Substitutions in a nanobody against a polyketide cyclase

The target was a polyketide cyclase from Pseudomonadota, with this sequence: MAKVEYSAVVDGGAERVWDVLKRFGKISQWHPAIPQSVIEDGQPDGLVGCIRRLTLQDGAILREQLLSIDAVNLQFSYRFVEAPLPVDNYVLTVRLIPLTGKDETVILWSATFDTREPDPAGQWTSTIESLIVGGHESLQVYLNQTATA

The starting nanobody, numbered sequentially along its chain, was this: QVQLVESGGGLVQPGGSLRLSCAASGFISRNLNRAWFRQAPGKEREGVSWLIGRRDITTYVDSVKDRFTISRHNANNTVYLQMNMLKPEDTAIYYCAAAWPFGLPPDRSKADYWGQGTQVTVSS

Backbone model:
Amino acid sequence: MAKVEYSAVVDGGAERVWDVLKRFGKISQWHPAIPQSVIEDGQPDGLVGCIRRLTLQDGAILREQLLSIDAVNLQFSYRFVEAPLPVDNYVLTVRLIPLTGKDETVILWSATFDTREPDPAGQWTSTIESLIVGGHESLQVYLNQTATA
Amino acid sequence: QVQLVESGGGLVQPGGSLRLSCAASGFISRNLNRAWFRQAPGKEREGVSWLIGRRDITTYVDSVKDRFTISRHNANNTVYLQMNMLKPEDTAIYYCAAAWPFGLPPDRSKADYWGQGTQVTVSS
Repeated sequence: MAKVEYSAVVDGGAERVWDVLKRFGKISQWHPAIPQSVIEDGQPDGLVGCIRRLTLQDGAILREQLLSIDAVNLQFSYRFVEAPLPVDNYVLTVRLIPLTGKDETVILWSATFDTREPDPAGQWTSTIESLIVGGHESLQVYLNQTATA
Repeated sequence: QVQLVESGGGLVQPGGSLRLSCAASGFISRNLNRAWFRQAPGKEREGVSWLIGRRDITTYVDSVKDRFTISRHNANNTVYLQMNMLKPEDTAIYYCAAAWPFGLPPDRSKADYWGQGTQVTVSS
């Protein structure tokens, strides 16, 4: 089992960050690598078990199922149902921690997964890390752009 | 608007060396895969070398292994291709590219950013 953990600050209060992230089917609004995102089968966005279907820049499909969402603890998790990566049992957990007295939030990103074949170079761990960190940075850009709206 | 700019191409004799550079004229995320592609006269553009993810995992097409080295200067996110033991069949326009790392190594040549290309000519 491989593991990727990343934690970093975003400039934005936790309610605002949560409002962006809790909209599971709206990731295309803030993630530049994901031009299209829809919740499958007309299900309510944020319903546990709902699946977001993501169309990536190269046309590949990533389908992710919401496993948990906790608005009190500001935490959610999802798994890959279908992914253009040779990994299995992928689960990502995202948790927000508000910084007291500041308009800033710590985000904890934690993924676990198995590689289908041995990965001695760490290629898939490196790929997953880059996707997670890239997502965090994209979220920061989006928060900056929408702060004045 | 990020633009990638290649430099370092030119005319070189067989067995010689060149170093290509790929600079960005704007912000480009360190999390993107970086790559070199080439297009020889009358042929389709093909991948040559890749830097995969934040850990700079390198991959090469078989025809350039042990002769070409891809690297990155961390301070300015400039990517290089050191080309040694050049052969006439390496003659091509070389393009740098960057892509979100959703597939690896990308012989699929689906990149989010492309440079304009730099000519490398290997002839005796």

All the structures and binding effects described here were predicted by computation, so none should be taken as an experimental finding.

The first design put lysine in place of Arg54, in the binder's CDR2, and left it a weaker predicted binder. Arginine had rested against the target's helical residues Glu129, Ser130 and Val133. Lysine made backbone hydrogen bonds to target Ser126 and Ser130 and still met Glu129, but no longer reached Val133, while binder Asn31 lost contact with target Gly134. Positive charge alone was apparently not enough.

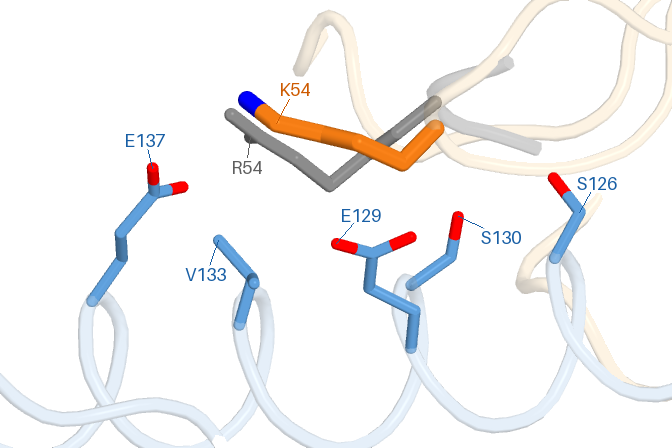
Lysine in place of Arg54, with the old side chain gray, the new one orange, and target Ser126, Glu129, Ser130, Val133 and Glu137 blue. In every panel, a dashed line is a polar contact in that particular model; the text counts only contacts that most of the models share.

Tyrosine in place of the same Arg54 was predicted to be affinity-reducing. This variant could not be placed reliably on the target, so we can only infer that a rigid, neutral ring was a poor stand-in for arginine's long, flexible reach along the helix.

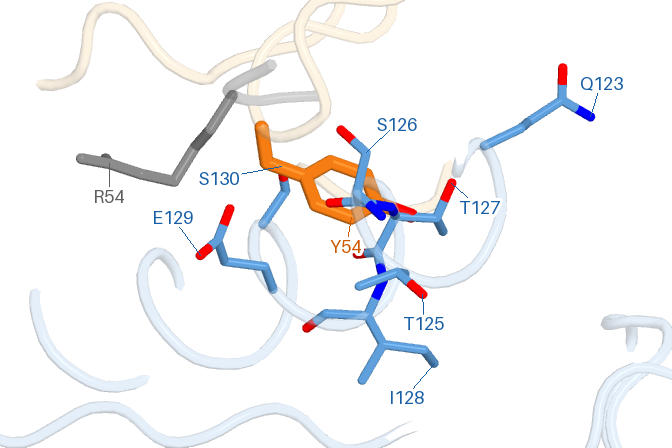
Tyrosine in place of Arg54, laid onto the earlier design's pose, with target residues including Ser126, Glu129 and Ser130.

With tyrosine in place of Arg55, next door in CDR2, predicted affinity came out far behind the baseline, still the starting nanobody. Arginine had lain against target Thr125 and Ser126, with a backbone hydrogen bond to Ser126 and a salt bridge to Glu129. No dependable arrangement emerged for the variant, but tyrosine could not have supplied that salt bridge, which may explain part of the loss.

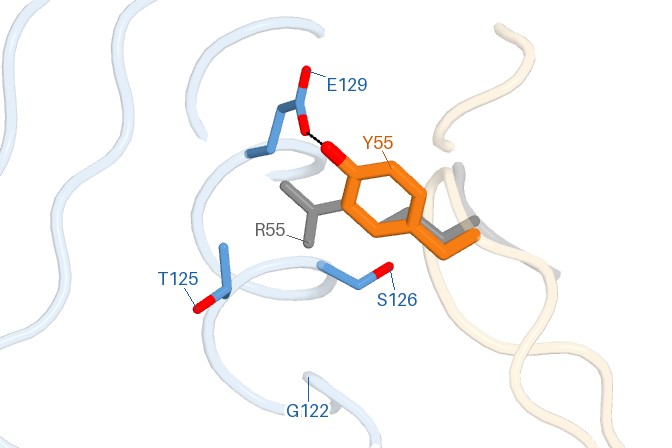
Tyrosine in place of Arg55, with target Gly122, Thr125, Ser126 and Glu129.

Given threonine in place of Gly53, also in CDR2, binding was expected to be greatly diminished. Glycine had only grazed target Ser126 and Ser130, and the variant's position on the target was uncertain. Glycine fits tight spaces and allows unusual backbone angles, and a branched side chain may have spoiled either advantage.

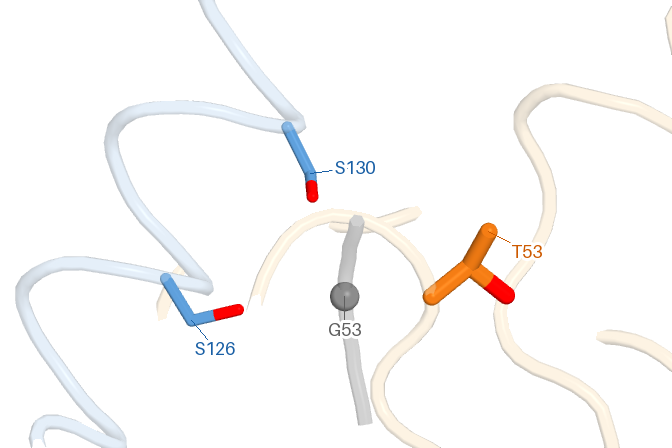
Threonine in place of Gly53, laid onto the earlier design's pose, with target Ser126 and Ser130.

Next came serine in place of Pro105, in CDR3, and relative to the baseline, predicted binding improved. Neither residue held a steady contact with the target. Nearby, however, binder Phe102 left target Ala33 and gained Pro84 and Leu85, while binder Ser29 lost its hydrogen bond to target Glu137. Removing proline's constraint perhaps let the loop settle differently. Ser105 was carried forward into the baseline.

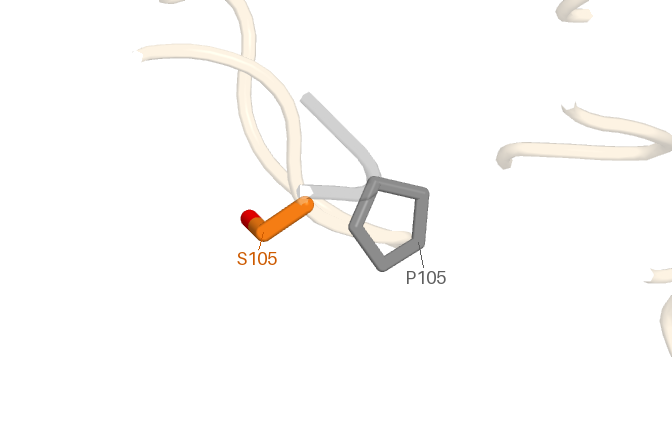
Serine in place of Pro105, with no target residue close enough to be drawn.

When leucine was evaluated in place of Ile57, in CDR2, the result was a looser predicted binder than the new baseline. Isoleucine had covered target Ala121, Gly122 and Gln123; leucine traded Ala121 for Ser126. Binder Arg54 also lost a backbone hydrogen bond to target Ser126, and binder Arg55 lost contact with target Thr125. Simply moving the side chain's branch point seemed to unsettle its neighbours.

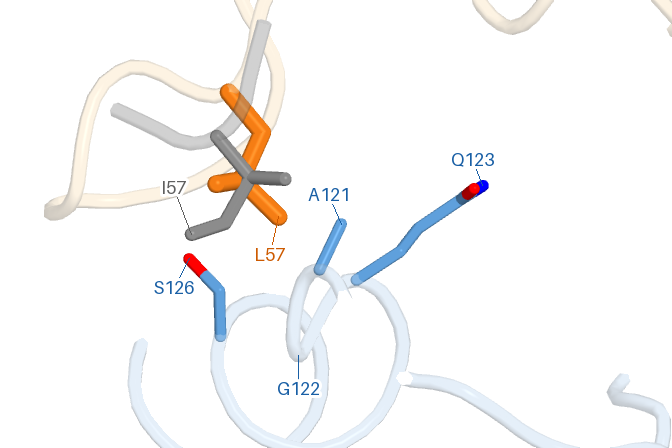
Leucine in place of Ile57, with target Ala121, Gly122, Gln123 and Ser126.

Proline in place of Thr58, one step further along CDR2, left the nanobody a stronger predicted binder. Neither residue touched the target consistently, so the contacts did not explain the gain. Proline may have steadied the backbone beside Ile57. Pro58 joined Ser105 in the baseline.

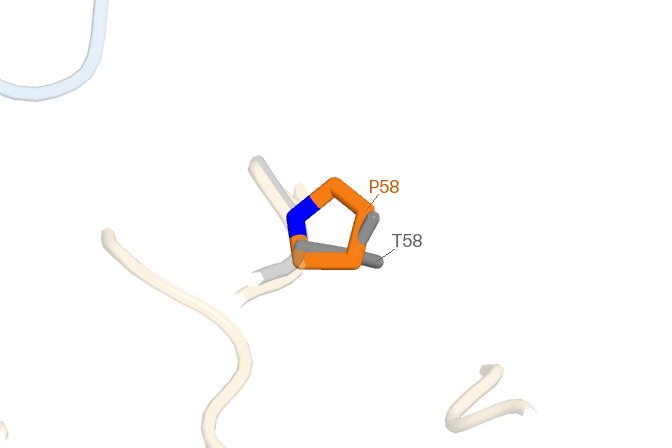
Proline in place of Thr58, with no target residue near enough to appear.

Tyrosine in place of Asn31, in CDR1, was modelled as affinity-reducing. Asparagine had nestled against target Ser130, Val133 and Gly134 and hydrogen-bonded to Glu137. Tyrosine still touched Val133, Gly134 and Glu137, but gave up Ser130 and the hydrogen bond. Elsewhere, binder Phe27 gained contact with target Glu137 and Val141, while binder Arg108 lost its salt bridge to target Asp58. The added packing apparently did not repay the lost polar interactions.

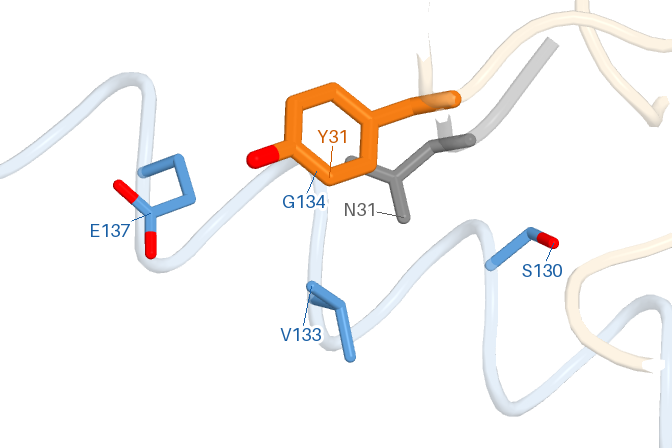
Tyrosine in place of Asn31, with target Ser130, Val133, Gly134 and Glu137.

Back in CDR2, with arginine in place of Gly53, computed affinity came out far behind the baseline. Glycine had lightly brushed target Ser126, Thr127 and Ser130, and the variant gave no trustworthy bound structure. Threonine and arginine, chemically very different, had now fared alike, suggesting that this spot had little tolerance for a side chain.

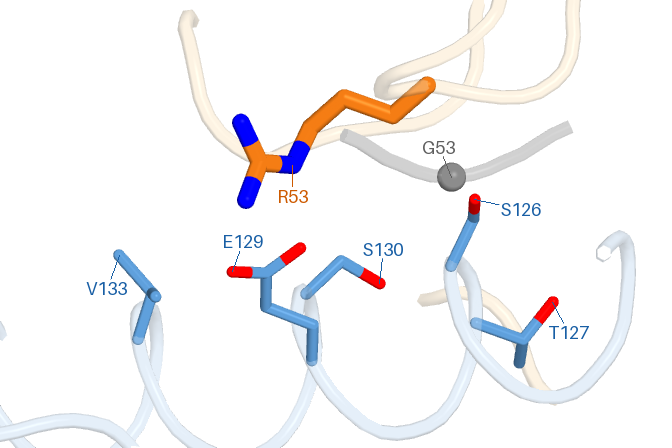
Arginine in place of Gly53, with target Ser126, Thr127, Glu129, Ser130 and Val133.

Given lysine in place of the binder's Arg55, binding was expected to be diminished. Lysine kept the packing and backbone hydrogen bond at target Ser126, but lost the contact with Thr125 and the salt bridge to Glu129. Arginine's longer reach and broad charged tip probably suited that glutamate better.

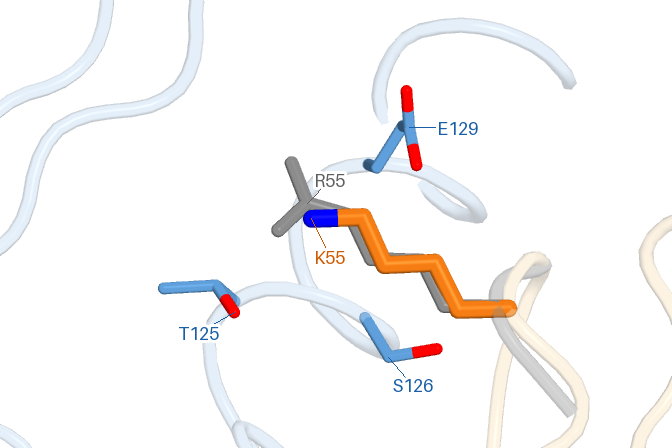
Lysine in place of Arg55, with target Thr125, Ser126 and Glu129.

Then came isoleucine in place of Arg55, and relative to the baseline, predicted binding deteriorated sharply. The complex was too uncertain for new contacts to be read, but a short hydrophobic side chain could not pair with the charge of target Glu129. Both neutral replacements had cost more than lysine, which suggested that charge and shape each mattered.

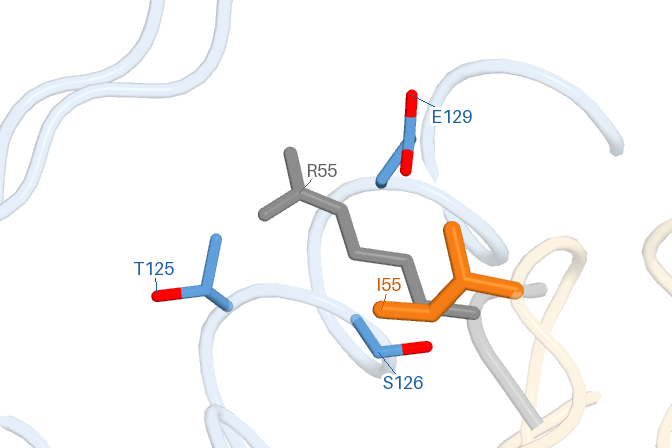
Isoleucine in place of Arg55, with target Thr125, Ser126 and Glu129.

When methionine was evaluated in place of Trp100, in CDR3, the result was a looser predicted binder than the baseline. Tryptophan had spanned the target's loop residue Ala33 and helical Gly134. Methionine merely skimmed target Ala33 and Gln57, and binder Asn31 lost contact with Gly134 too. A broad ring presumably filled the space over these small residues better than a slender chain.

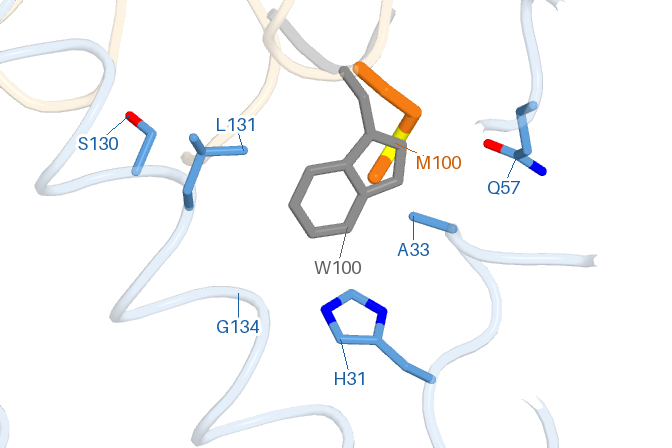
Methionine in place of Trp100, with target residues including Ala33, Gln57 and Gly134.

Aspartate in place of Ser29, in CDR1, left the nanobody about as good a predicted binder as before. By now serine made only glancing contact with target Glu137, and aspartate brought a like charge close to it. Any repulsion seemed to cost little, perhaps because the position was so loosely engaged. The baseline kept serine.

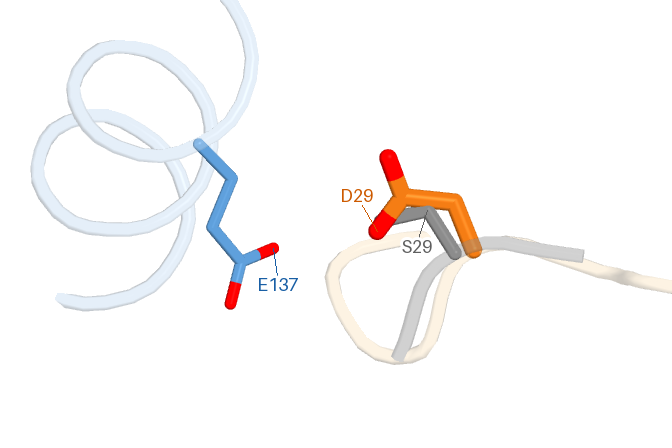
Aspartate in place of Ser29, with target Glu137.

Proline in place of Phe102, in CDR3, was predicted to be affinity-enhancing. Phenylalanine had leaned on target Leu56, Pro84, Leu85 and Leu131, whereas proline retained only Leu56 and Pro84. The contacts alone therefore did not account for the gain. Following binder Pro101, another proline may have stiffened the loop in a suitable shape while still offering a nonpolar surface. Pro102 was carried forward.

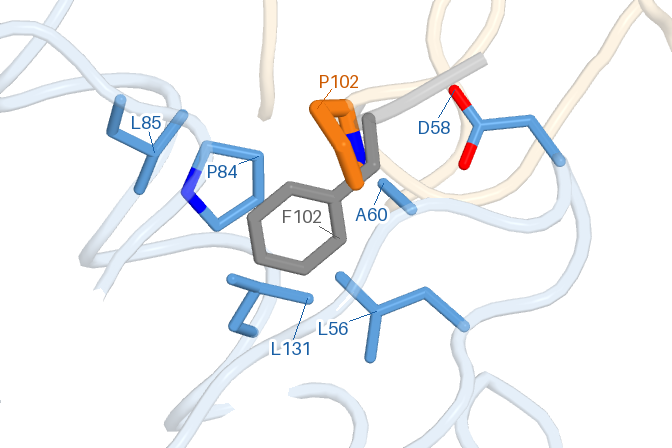
Proline in place of Phe102, with target residues including Leu56, Pro84, Leu85 and Leu131.

With tyrosine in place of Pro106, also in CDR3, modelled affinity came out far behind the baseline. Proline had made no lasting contact, while tyrosine reached target Pro84 and Pro86. Binder Pro101 and Ser105 also picked up target Ser130 and Trp124, respectively. However, binder Asn31 lost its backbone hydrogen bond to target Ser130, and binder Ile52 and Trp100 lost their respective contacts with target Gln123 and Gly134. Accommodating the ring may have shifted all three binder loops against the helix.

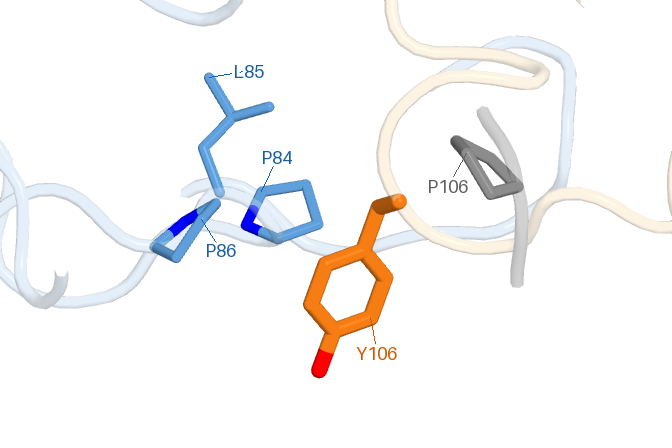
Tyrosine in place of Pro106, with the old binder laid onto the new pose, beside target Pro84, Leu85 and Pro86.

The best design overall thus carried proline in place of Thr58, proline in place of Phe102 and serine in place of Pro105. It was predicted to bind far better than the starting nanobody, with a confidently modelled interface.

Its sequence was this: QVQLVESGGGLVQPGGSLRLSCAASGFISRNLNRAWFRQAPGKEREGVSWLIGRRDIPTYVDSVKDRFTISRHNANNTVYLQMNMLKPEDTAIYYCAAAWPPGLSPDRSKADYWGQGTQVTVSS

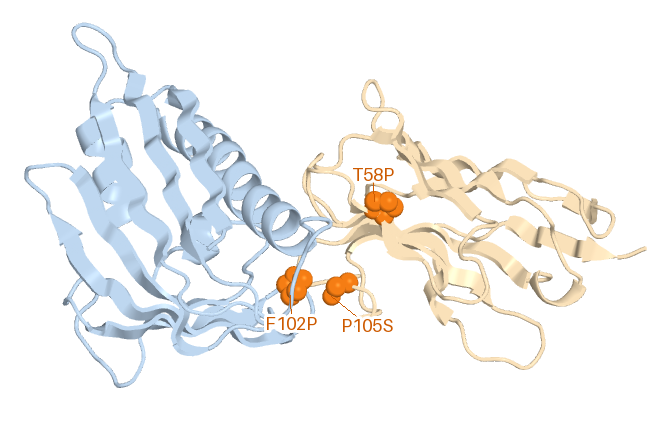
The whole final complex, with the target pale blue, the binder pale orange and the side chains that differ from the start as orange spheres.

So what did this target want from a binder? The predictions favored a close fit along its helix from Gln123 to Glu137. In CDR2, that meant glycine at 53, arginines at 54 and 55, both finally salt-bridged to target Glu129, and isoleucine at 57, with the untested Ile52 alongside. In CDR1, it meant a small polar asparagine at 31 for target Glu137. In CDR3, they favored a broad tryptophan ring at 100 and a compact proline at 102 against target Leu56 and Pro84. The binder's Pro101 met the helix, and its Arg108 and Lys110 met target Asp58, though none of these was varied.

Away from direct contact, the predictions favored proline at 58 and 106 but serine at 105, probably for reasons of loop shape. They argued against adding a side chain at 53, replacing either CDR2 arginine even with lysine, and introducing a bulky ring at 31 or 106, where new contacts came at the expense of existing ones.